Q: How does a binder grip a surface where aromatic and aliphatic side chains lie among arginines and polar amides? That is the problem posed by this largely helical site on a bacterial RelE/StbE family mRNA interferase, the toxin of a type II toxin-antitoxin system.

The target sequence is: MRQSVFTNKFRKDYKLCAKRGWRLGRLQNAIRLIENDADVPDALRPHKLAGAYSGYWECHIAPDWLLIYWLDDEANTVVFERTGSHADLFG

The starting binder, a nanobody, is: QVQLQESGGGLVQAGGSLRLSCAASGSLINVDVMGWYRQAPGKQRELVAAIDFVGITDYANSVKGRFTISRDNAANTVYLQMNSLKPEDTAVYYCNVFADSPSTGLRLYWGQGTQVTVSS

Predicted structure:
């Protein structure tokens, strides 16, 4: 099981999701699943990002609700970088 | 330091009710999401219910209509009212909070767990 680290950008994104009335329990459950040493479930559709986010992973909490993170295997940690809609993160 | 203390578990007959509570204490700035997970022997830990600071809830399909999550923001305490209990609800129930602390920043915190046993 990995230790979670949350960036300041993630904290701001997350508060915006809360303001929109999004179901934060789903985000918390996705975070829990990614903390496990097992592969992230296919239902979250995890995949690697390219370009400016090279080295990061993306998964889907809901159809337009993304979670961006990266894995620090040496520190046994997962760093949660961003969350929100595609427009929030890339637009 | 942040500590979570679960209570309210125990042995109950099928069809009965239990009320779990969990208080978050320590150096906290805010407690954004509080929830309950459960783990039965030989099974993975699963989400039961979650509630955010404005009261938006989420429930596992297996407990909808039977379980109700609520919170007291002034006391940083979350509750799980469990009605119509079934033997398959038998598990260790873990409190979980997503909260900010001056010492650690934003983190997921876990309780030690409270046993719920539902006999037929």
């Amino acid at each position: 099981m990995r230790q979670s680290v949350f960036t300041n950008k993630f904290r701001k994104d997350y508060k915006l999701c809360a303001k929109r009335g999004w179901r934060l329990g789903r985000l918390q459950n996705a975070i829990r699943l990614i903390e496990n040493d097992a592969d992230v479930p296919d239902a979250l559709r995890p995949h690697k990002l390219a370009g400016a986010y090279s080295g990061y992973w993306e998964c889907h909490i809901a159809p337009d609700w993304l979670l961006i993170y990266w894995l620090d295997d040496e520190a046994n940690t997962v760093v949660f970088e961003r969350t929100g809609s595609h427009a929030d993160l890339f637009g | 330091q942040v500590q979570l203390q679960e209570s309210g578990g125990g042995l109950v007959q099928a069809g009965g009710s239990l009320r779990l509570s969990c208080a978050a204490s320590g150096s906290l700035i805010n407690v954004d999401v509080m929830g309950w997970y459960r783990q039965a022997p030989g099974k993975q830990r699963e989400l039961v219910a979650a509630i955010d600071f404005v009261g938006i809830t989420d429930y596992a399909n297996s407990v909808k209509g039977r379980f109700t999550i609520s919170r007291d923001n002034a006391a940083n305490t979350v509750y799980l009212q469990m009605n119509s209990l079934k033997p398959e609800d038998t598990a260790v129930y873990y409190c979980n909070v997503f909260a900010d602390s001056p010492s650690t920043g934003l983190r997921l915190y876990w309780g030690q767990g409270t046993q719920v046993t539902v006999s037929s």

A: It generally has to bury the greasy parts while offering partners to the polar ones. All the structures and binding outcomes here are computer predictions, not measurements. Residues are numbered sequentially along each chain, without an antibody numbering scheme.

Q: With the starting nanobody as the baseline, what does V33I do? This CDR1 valine rests against target L24 and Q28.

A: Predicted affinity is essentially unchanged, so valine stays. Isoleucine meets the same residues, and binder L106 gains contact with target Y14. The extra carbon apparently brings no net benefit.

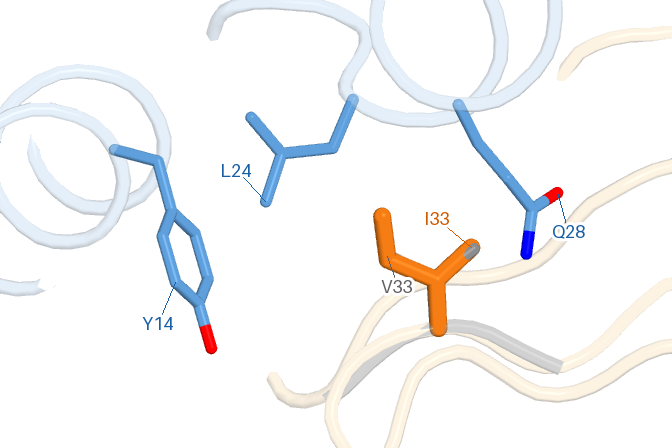
V33I beside target Y14, L24 and Q28, with the old side chain gray, the new one orange and target residues blue. In every panel, a dashed line is a polar contact in that particular model; the text follows the consensus of the predictions, so the two can differ.

Q: Binder A50, in CDR2, only grazes target G25. What about A50L?

A: The mutation is computed to be favorable and enters the baseline. Leucine lies against both G25 and Q28 of the target. Glycine has no side chain, so it probably leaves space on the helix that leucine can fill and alanine cannot.

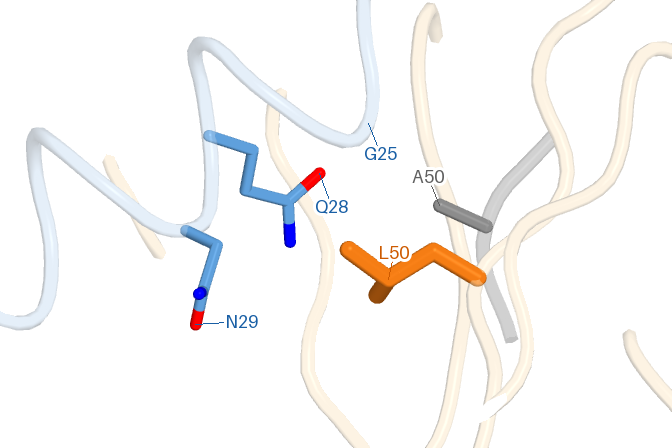
A50L with target G25, Q28 and N29.

Q: In CDR3, D100 forms a salt bridge with target R11. How does D100G fare?

A: Predicted affinity decreases sharply, and the mutant cannot be placed reliably on the target. Glycine removes the negative charge that pairs with R11 and may also loosen the loop.

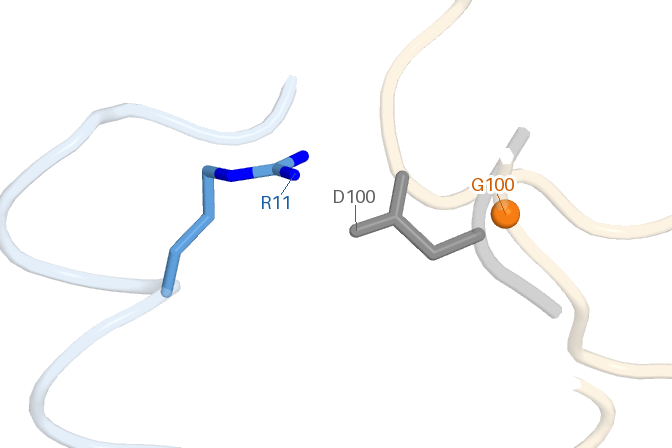
D100G laid onto the baseline pose, near target R11.

Q: What if V33N and L108S come together? The valine contacts target L24 and Q28, while the CDR3 leucine covers target Q28, I31 and R32.

A: The pair is expected to reduce affinity greatly, and no dependable binding arrangement emerges. Both mutations replace hydrocarbon with small polar groups, which likely sacrifices hydrophobic burial, though their shares cannot be separated.

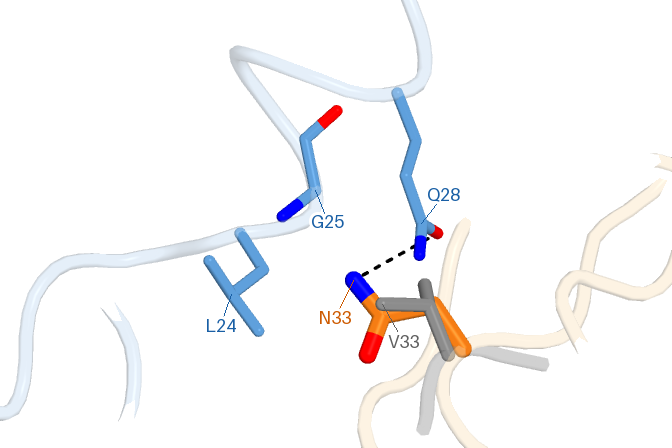
V33N with target L24, G25 and Q28.

Q: CDR3 residue R107 just brushes target F6. What happens with R107Q?

A: It is computed to be unfavorable. Glutamine makes only glancing contact with target S4 and F6, so the contacts do not explain the result.

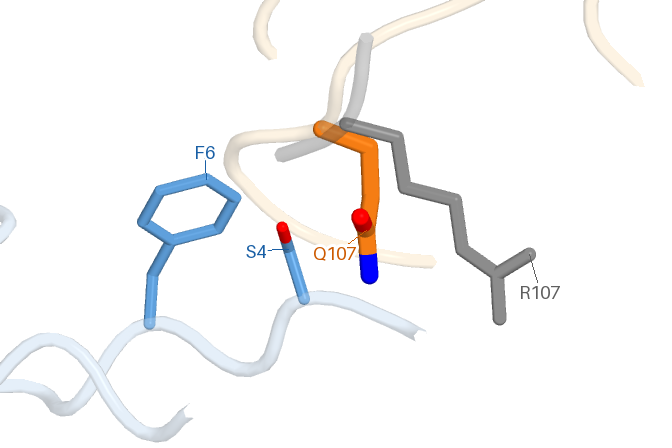
R107Q near target S4 and F6.

Q: And I56N, where the CDR2 isoleucine leans on target R23?

A: Predicted affinity increases, and the baseline now carries A50L and I56N. Asparagine keeps the R23 contact, while binder V33 gains one with target G25. A small amide may suit this polar target loop better than a branched hydrocarbon does.

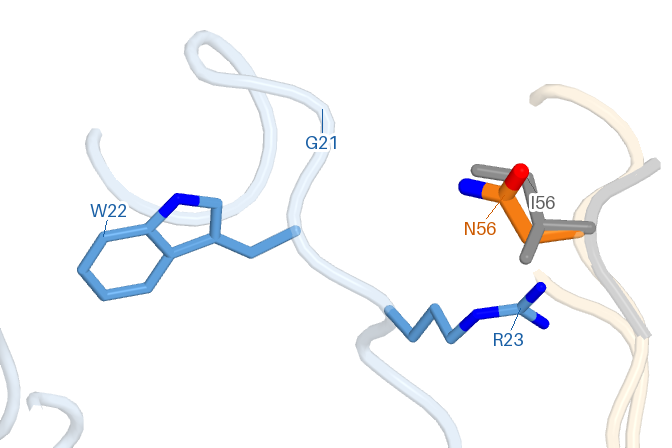
I56N beside target G21, W22 and R23.

Q: CDR1 residue D32 hydrogen-bonds to target Y14 and sits against both Y14 and L24. What follows from D32S?

A: It is expected to reduce affinity. Serine keeps the bond and contact with Y14 but misses L24, and binder L108 loses its packing against target R32. Aspartate's reach or charge seems to matter beyond the hydrogen bond alone.

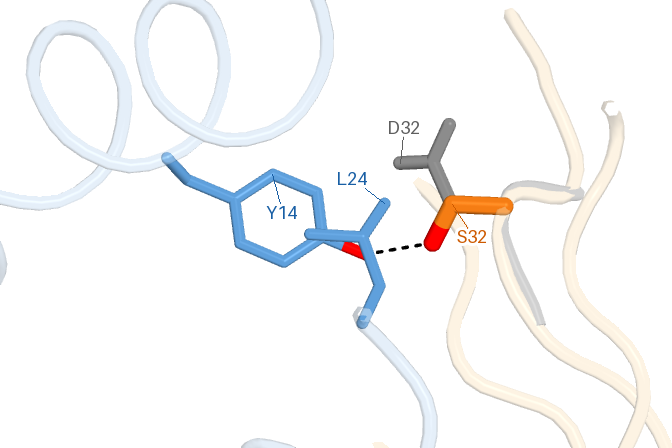
D32S with target Y14 and L24.

Q: How about V97I with D100E, both in CDR3? The valine has no consistent target contact, and the aspartate pairs with target R11.

A: Predicted affinity decreases, so neither is kept. I97 still finds no steady partner, and E100 gives up the salt bridge for a faint touch on target K15. The lost bridge is a plausible cause, but this mutant does not isolate it.

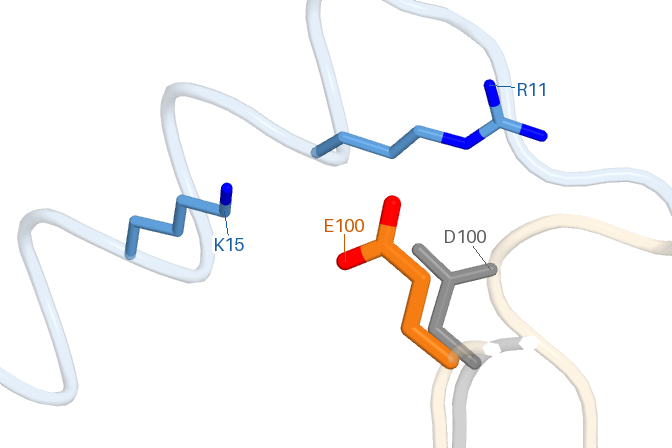
D100E near target R11 and K15.

Q: What do R107K and L108Q do together? The arginine skims target Q3 and F6, and the leucine lies across target Q28, I31 and R32.

A: They are computed to be strongly unfavorable. K107 has no lasting contact, and Q108 trades the leucine's packing for a hydrogen bond to target E35. Binder V33 loses target G25, and binder F98 loses target I31. Binder D100 gains a bridge to target K15, but framework R45 approaches the like-charged target R32. The new polar contacts probably cannot repay the lost packing and added repulsion.

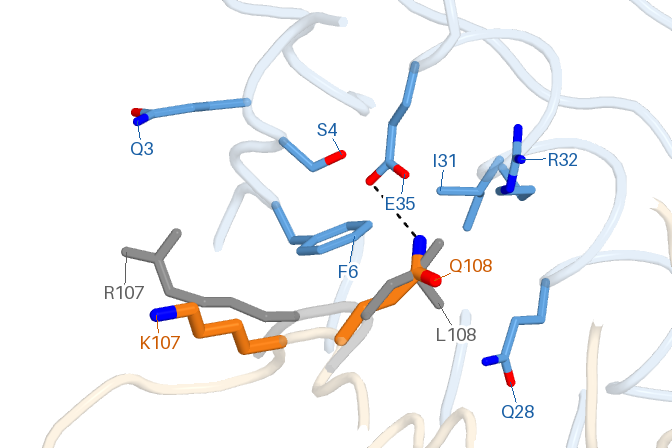
L108Q and R107K with target Q3, F6, Q28, I31, R32 and E35.

Q: Consider V33Q with L106V. The valine now touches target L24, G25 and Q28, and the CDR3 leucine nestles among target F6, F10, R11 and Y14. What is predicted?

A: A large decrease in affinity is predicted, with no trustworthy model of the complex. Glutamine may be too long and polar for position 33, and valine too short to reach the aromatic patch from 106. Either or both could be responsible.

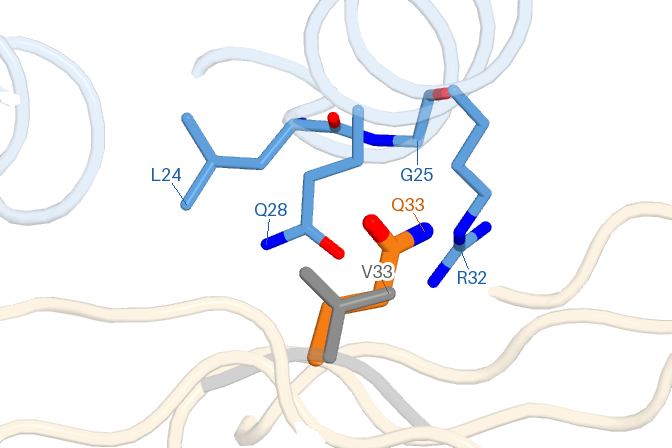
V33Q with target L24, G25, Q28 and R32.

Q: And L106Y alone, replacing the leucine at that same patch of target F6, F10, R11 and Y14?

A: This is expected to reduce affinity severely, and the mutant's placement is uncertain. Tyrosine's rigid ring and hydroxyl may not fit where leucine does, even with aromatic neighbors.

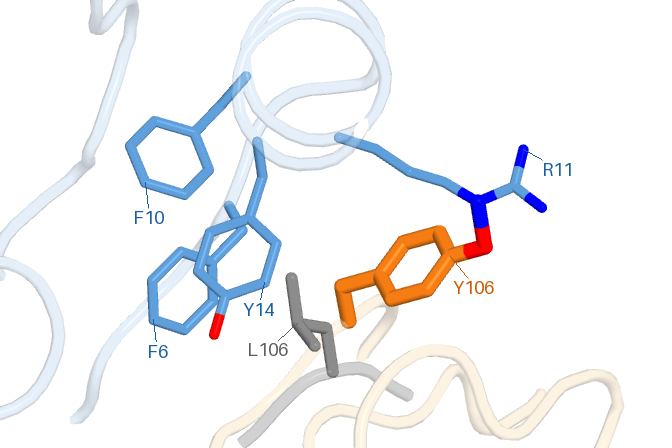
L106Y among target F6, F10, R11 and Y14.

Q: What does V33I do in the present baseline, where the valine contacts target L24, G25 and Q28?

A: Here it is computed to be unfavorable. Isoleucine retains only L24. Binder L47 reaches target G25 and binder F53 reaches target K15 and A18, but binder N56 and T57 release target R23, and binder D58 loses its salt bridge to target R26. With L50 and N56 present, there may be less room for a bulkier residue that the starting design tolerates.

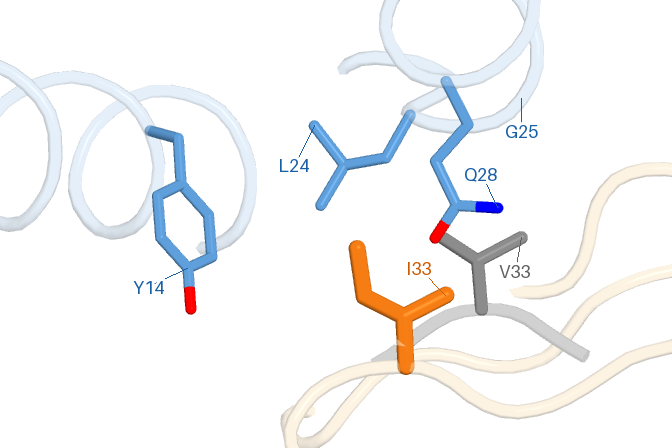
V33I with target Y14, L24, G25 and Q28.

Q: What about D100E by itself, lengthening the acid that pairs with target R11?

A: Predicted affinity decreases, although glutamate bridges to both R11 and K15 of the target. The contacts do not account for this. One possibility is that the longer, more flexible side chain costs more to hold in place.

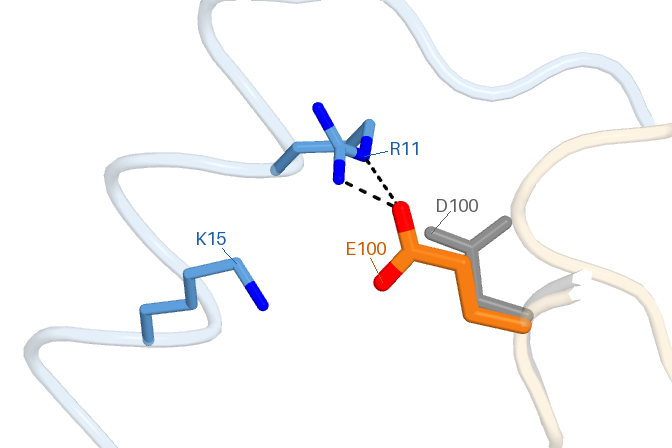
D100E with target R11 and K15.

Q: How does V97I fare with L108I? The valine has no regular target partner, and the leucine contacts target Q28, I31 and R32.

A: The pair is expected to enhance affinity, and both join A50L and I56N in the baseline. I108 covers the same residues as leucine, and I97 lightly touches target Q28. The changed branching may improve the fit or steady CDR3 while staying hydrophobic, but neither mutation can be credited alone.

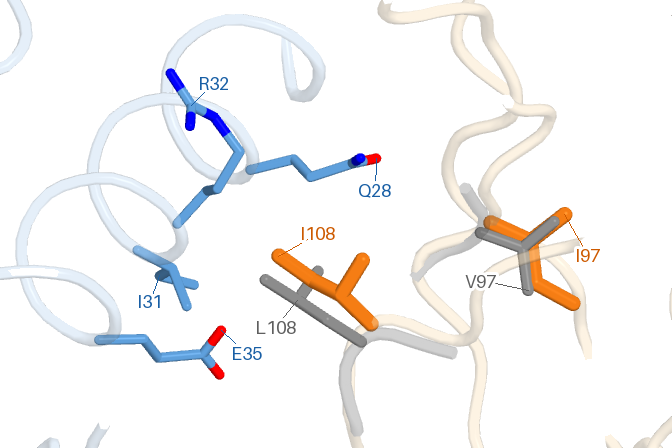
L108I and V97I with target Q28, I31, R32 and E35.

Q: On that baseline, what comes of V33I plus D100E? The valine still meets target L24, G25 and Q28, and the aspartate still bridges to target R11.

A: Predicted affinity decreases steeply. E100 keeps the bridge, but I33 holds only L24. Binder D52 loses its hydrogen bond to the target L24 backbone, and binder N56 and T57 let go of target R23. Binder F53 gains target K15 and A18, and binder R45 gains a backbone hydrogen bond with target R32, apparently without making up for the disturbed CDR2.

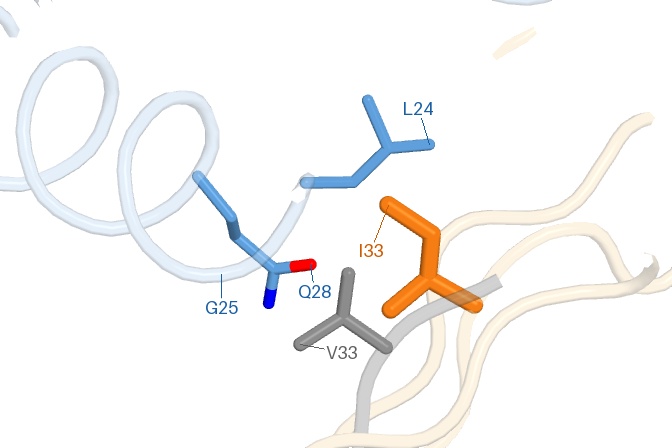
V33I near target L24, G25 and Q28.

Q: And if the only mutation is D100E, at the partner of target R11?

A: It is computed to be highly unfavorable. The bridge survives, while binder N96 loses its hydrogen bond to target Q28. Accommodating the longer acid may shift CDR3, which suggests that length matters here as well as charge.

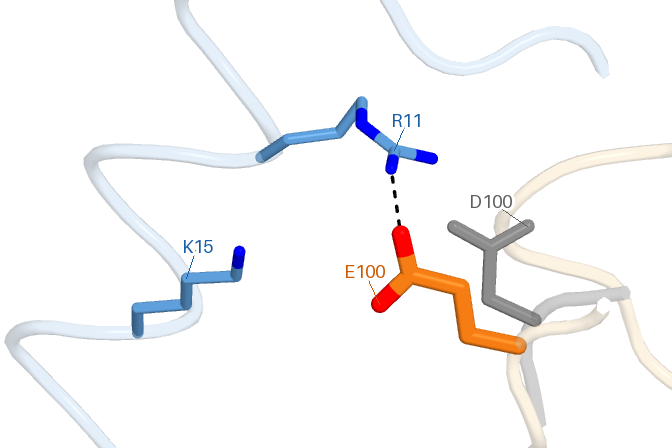
D100E beside target R11 and K15.

Q: What of the other half, V33I alone, at the valine facing target L24, G25 and Q28?

A: That too is expected to reduce affinity greatly. Isoleucine again keeps only L24, and binder D52, N56 and T57 lose their hold on target L24 and R23. Binder F53 picks up target K15 and A18, and binder D32 bridges to target R11. The recurring pattern suggests that extra bulk at 33 tilts CDR2 away from the target loop in these later baselines.

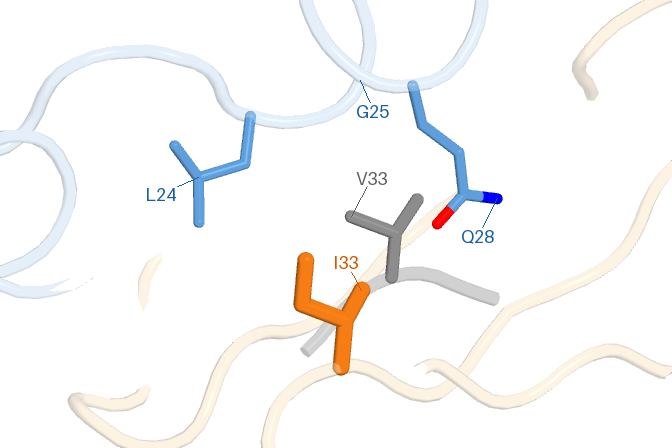
V33I alongside target L24, G25 and Q28.

Q: CDR3 residue F98 sits amid target F6, Y14, Q28 and I31. What does F98S do?

A: Predicted affinity decreases by a wide margin. Serine hydrogen-bonds to target Y14 and Q28, and binder R45, D100 and I108 gain contacts. However, binder D32 and D52 lose their hydrogen bonds to the target, and binder L50 leaves target Q28. A small hydroxyl probably cannot replace a ring that fills the hydrophobic center of the site.

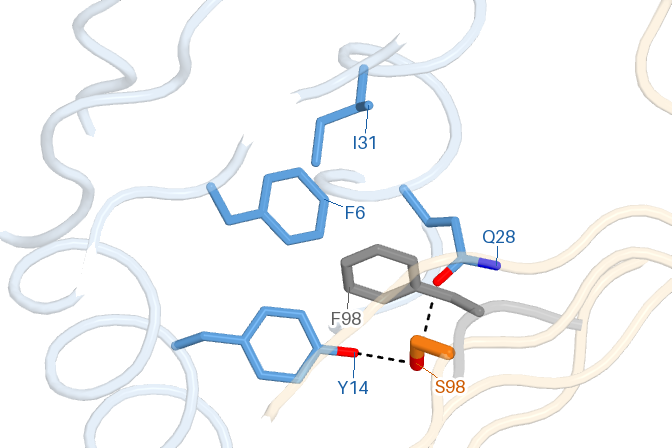
F98S among target F6, Y14, Q28 and I31.

Q: What about D58S with N96A? The CDR2 aspartate forms a salt bridge with target R26, and the CDR3 asparagine hydrogen-bonds to target Q28.

A: The combination is computed to be very unfavorable. Neither new residue keeps a steady contact, and the nanobody binds in a different pose. These polar links may help set its orientation, though their separate roles are unresolved.

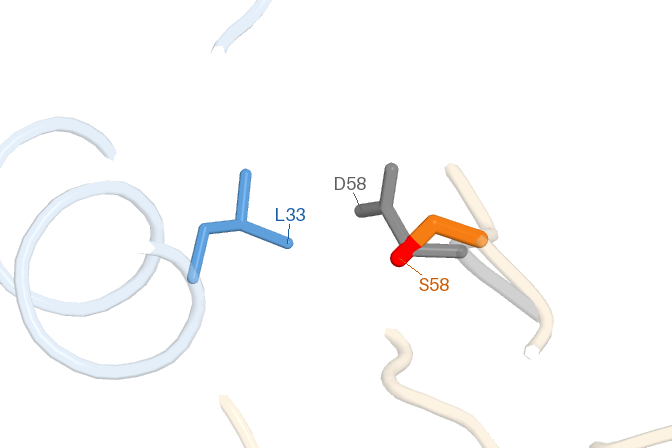
D58S near target L33, with the baseline binder laid onto the mutant's pose.

Q: Which design comes out best overall?

A: The one carrying A50L, I56N, V97I and L108I. Its predicted affinity is far above that of the starting nanobody, and its interface is modelled with confidence.

Its sequence is: QVQLQESGGGLVQAGGSLRLSCAASGSLINVDVMGWYRQAPGKQRELVALIDFVGNTDYANSVKGRFTISRDNAANTVYLQMNSLKPEDTAVYYCNIFADSPSTGLRIYWGQGTQVTVSS

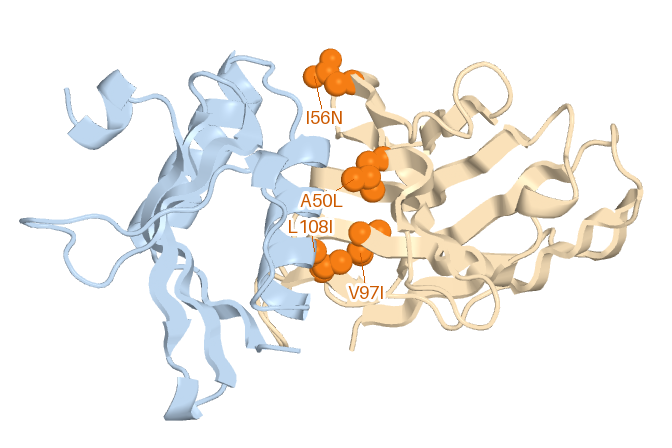
The whole final complex, with the target pale blue, the binder pale orange and the side chains that differ from the start as orange spheres.

Q: What does this target want from a binder?

A: The predictions favor a closely fitted hydrophobic center. Binder F98 supplies a ring among target F6, Y14, Q28 and I31, with binder L106 beside it. A compact valine at binder position 33 and a leucine at 50 cover the helix around target G25 and Q28. An aliphatic residue at binder 108 covers target I31 and R32, and does best as isoleucine paired with I97.

Around that center, they favor polar partners of suitable length. Binder D100 and D58 pair with target R11 and R26, while binder D32 and N96 hydrogen-bond to target Y14 and Q28. In the final model, binder N56 bonds to the target G21 backbone, with binder D52 and T57 securing target L24 and R23. Framework Y37 and W110 rest against target R32.

They disfavor polar replacements in the hydrophobic center, extra bulk at binder 33 or 106, serine at 32, glutamine at 107, and glycine or glutamate at 100. A new hydrogen bond or salt bridge is not expected to enhance affinity here when it comes at the cost of the existing fit.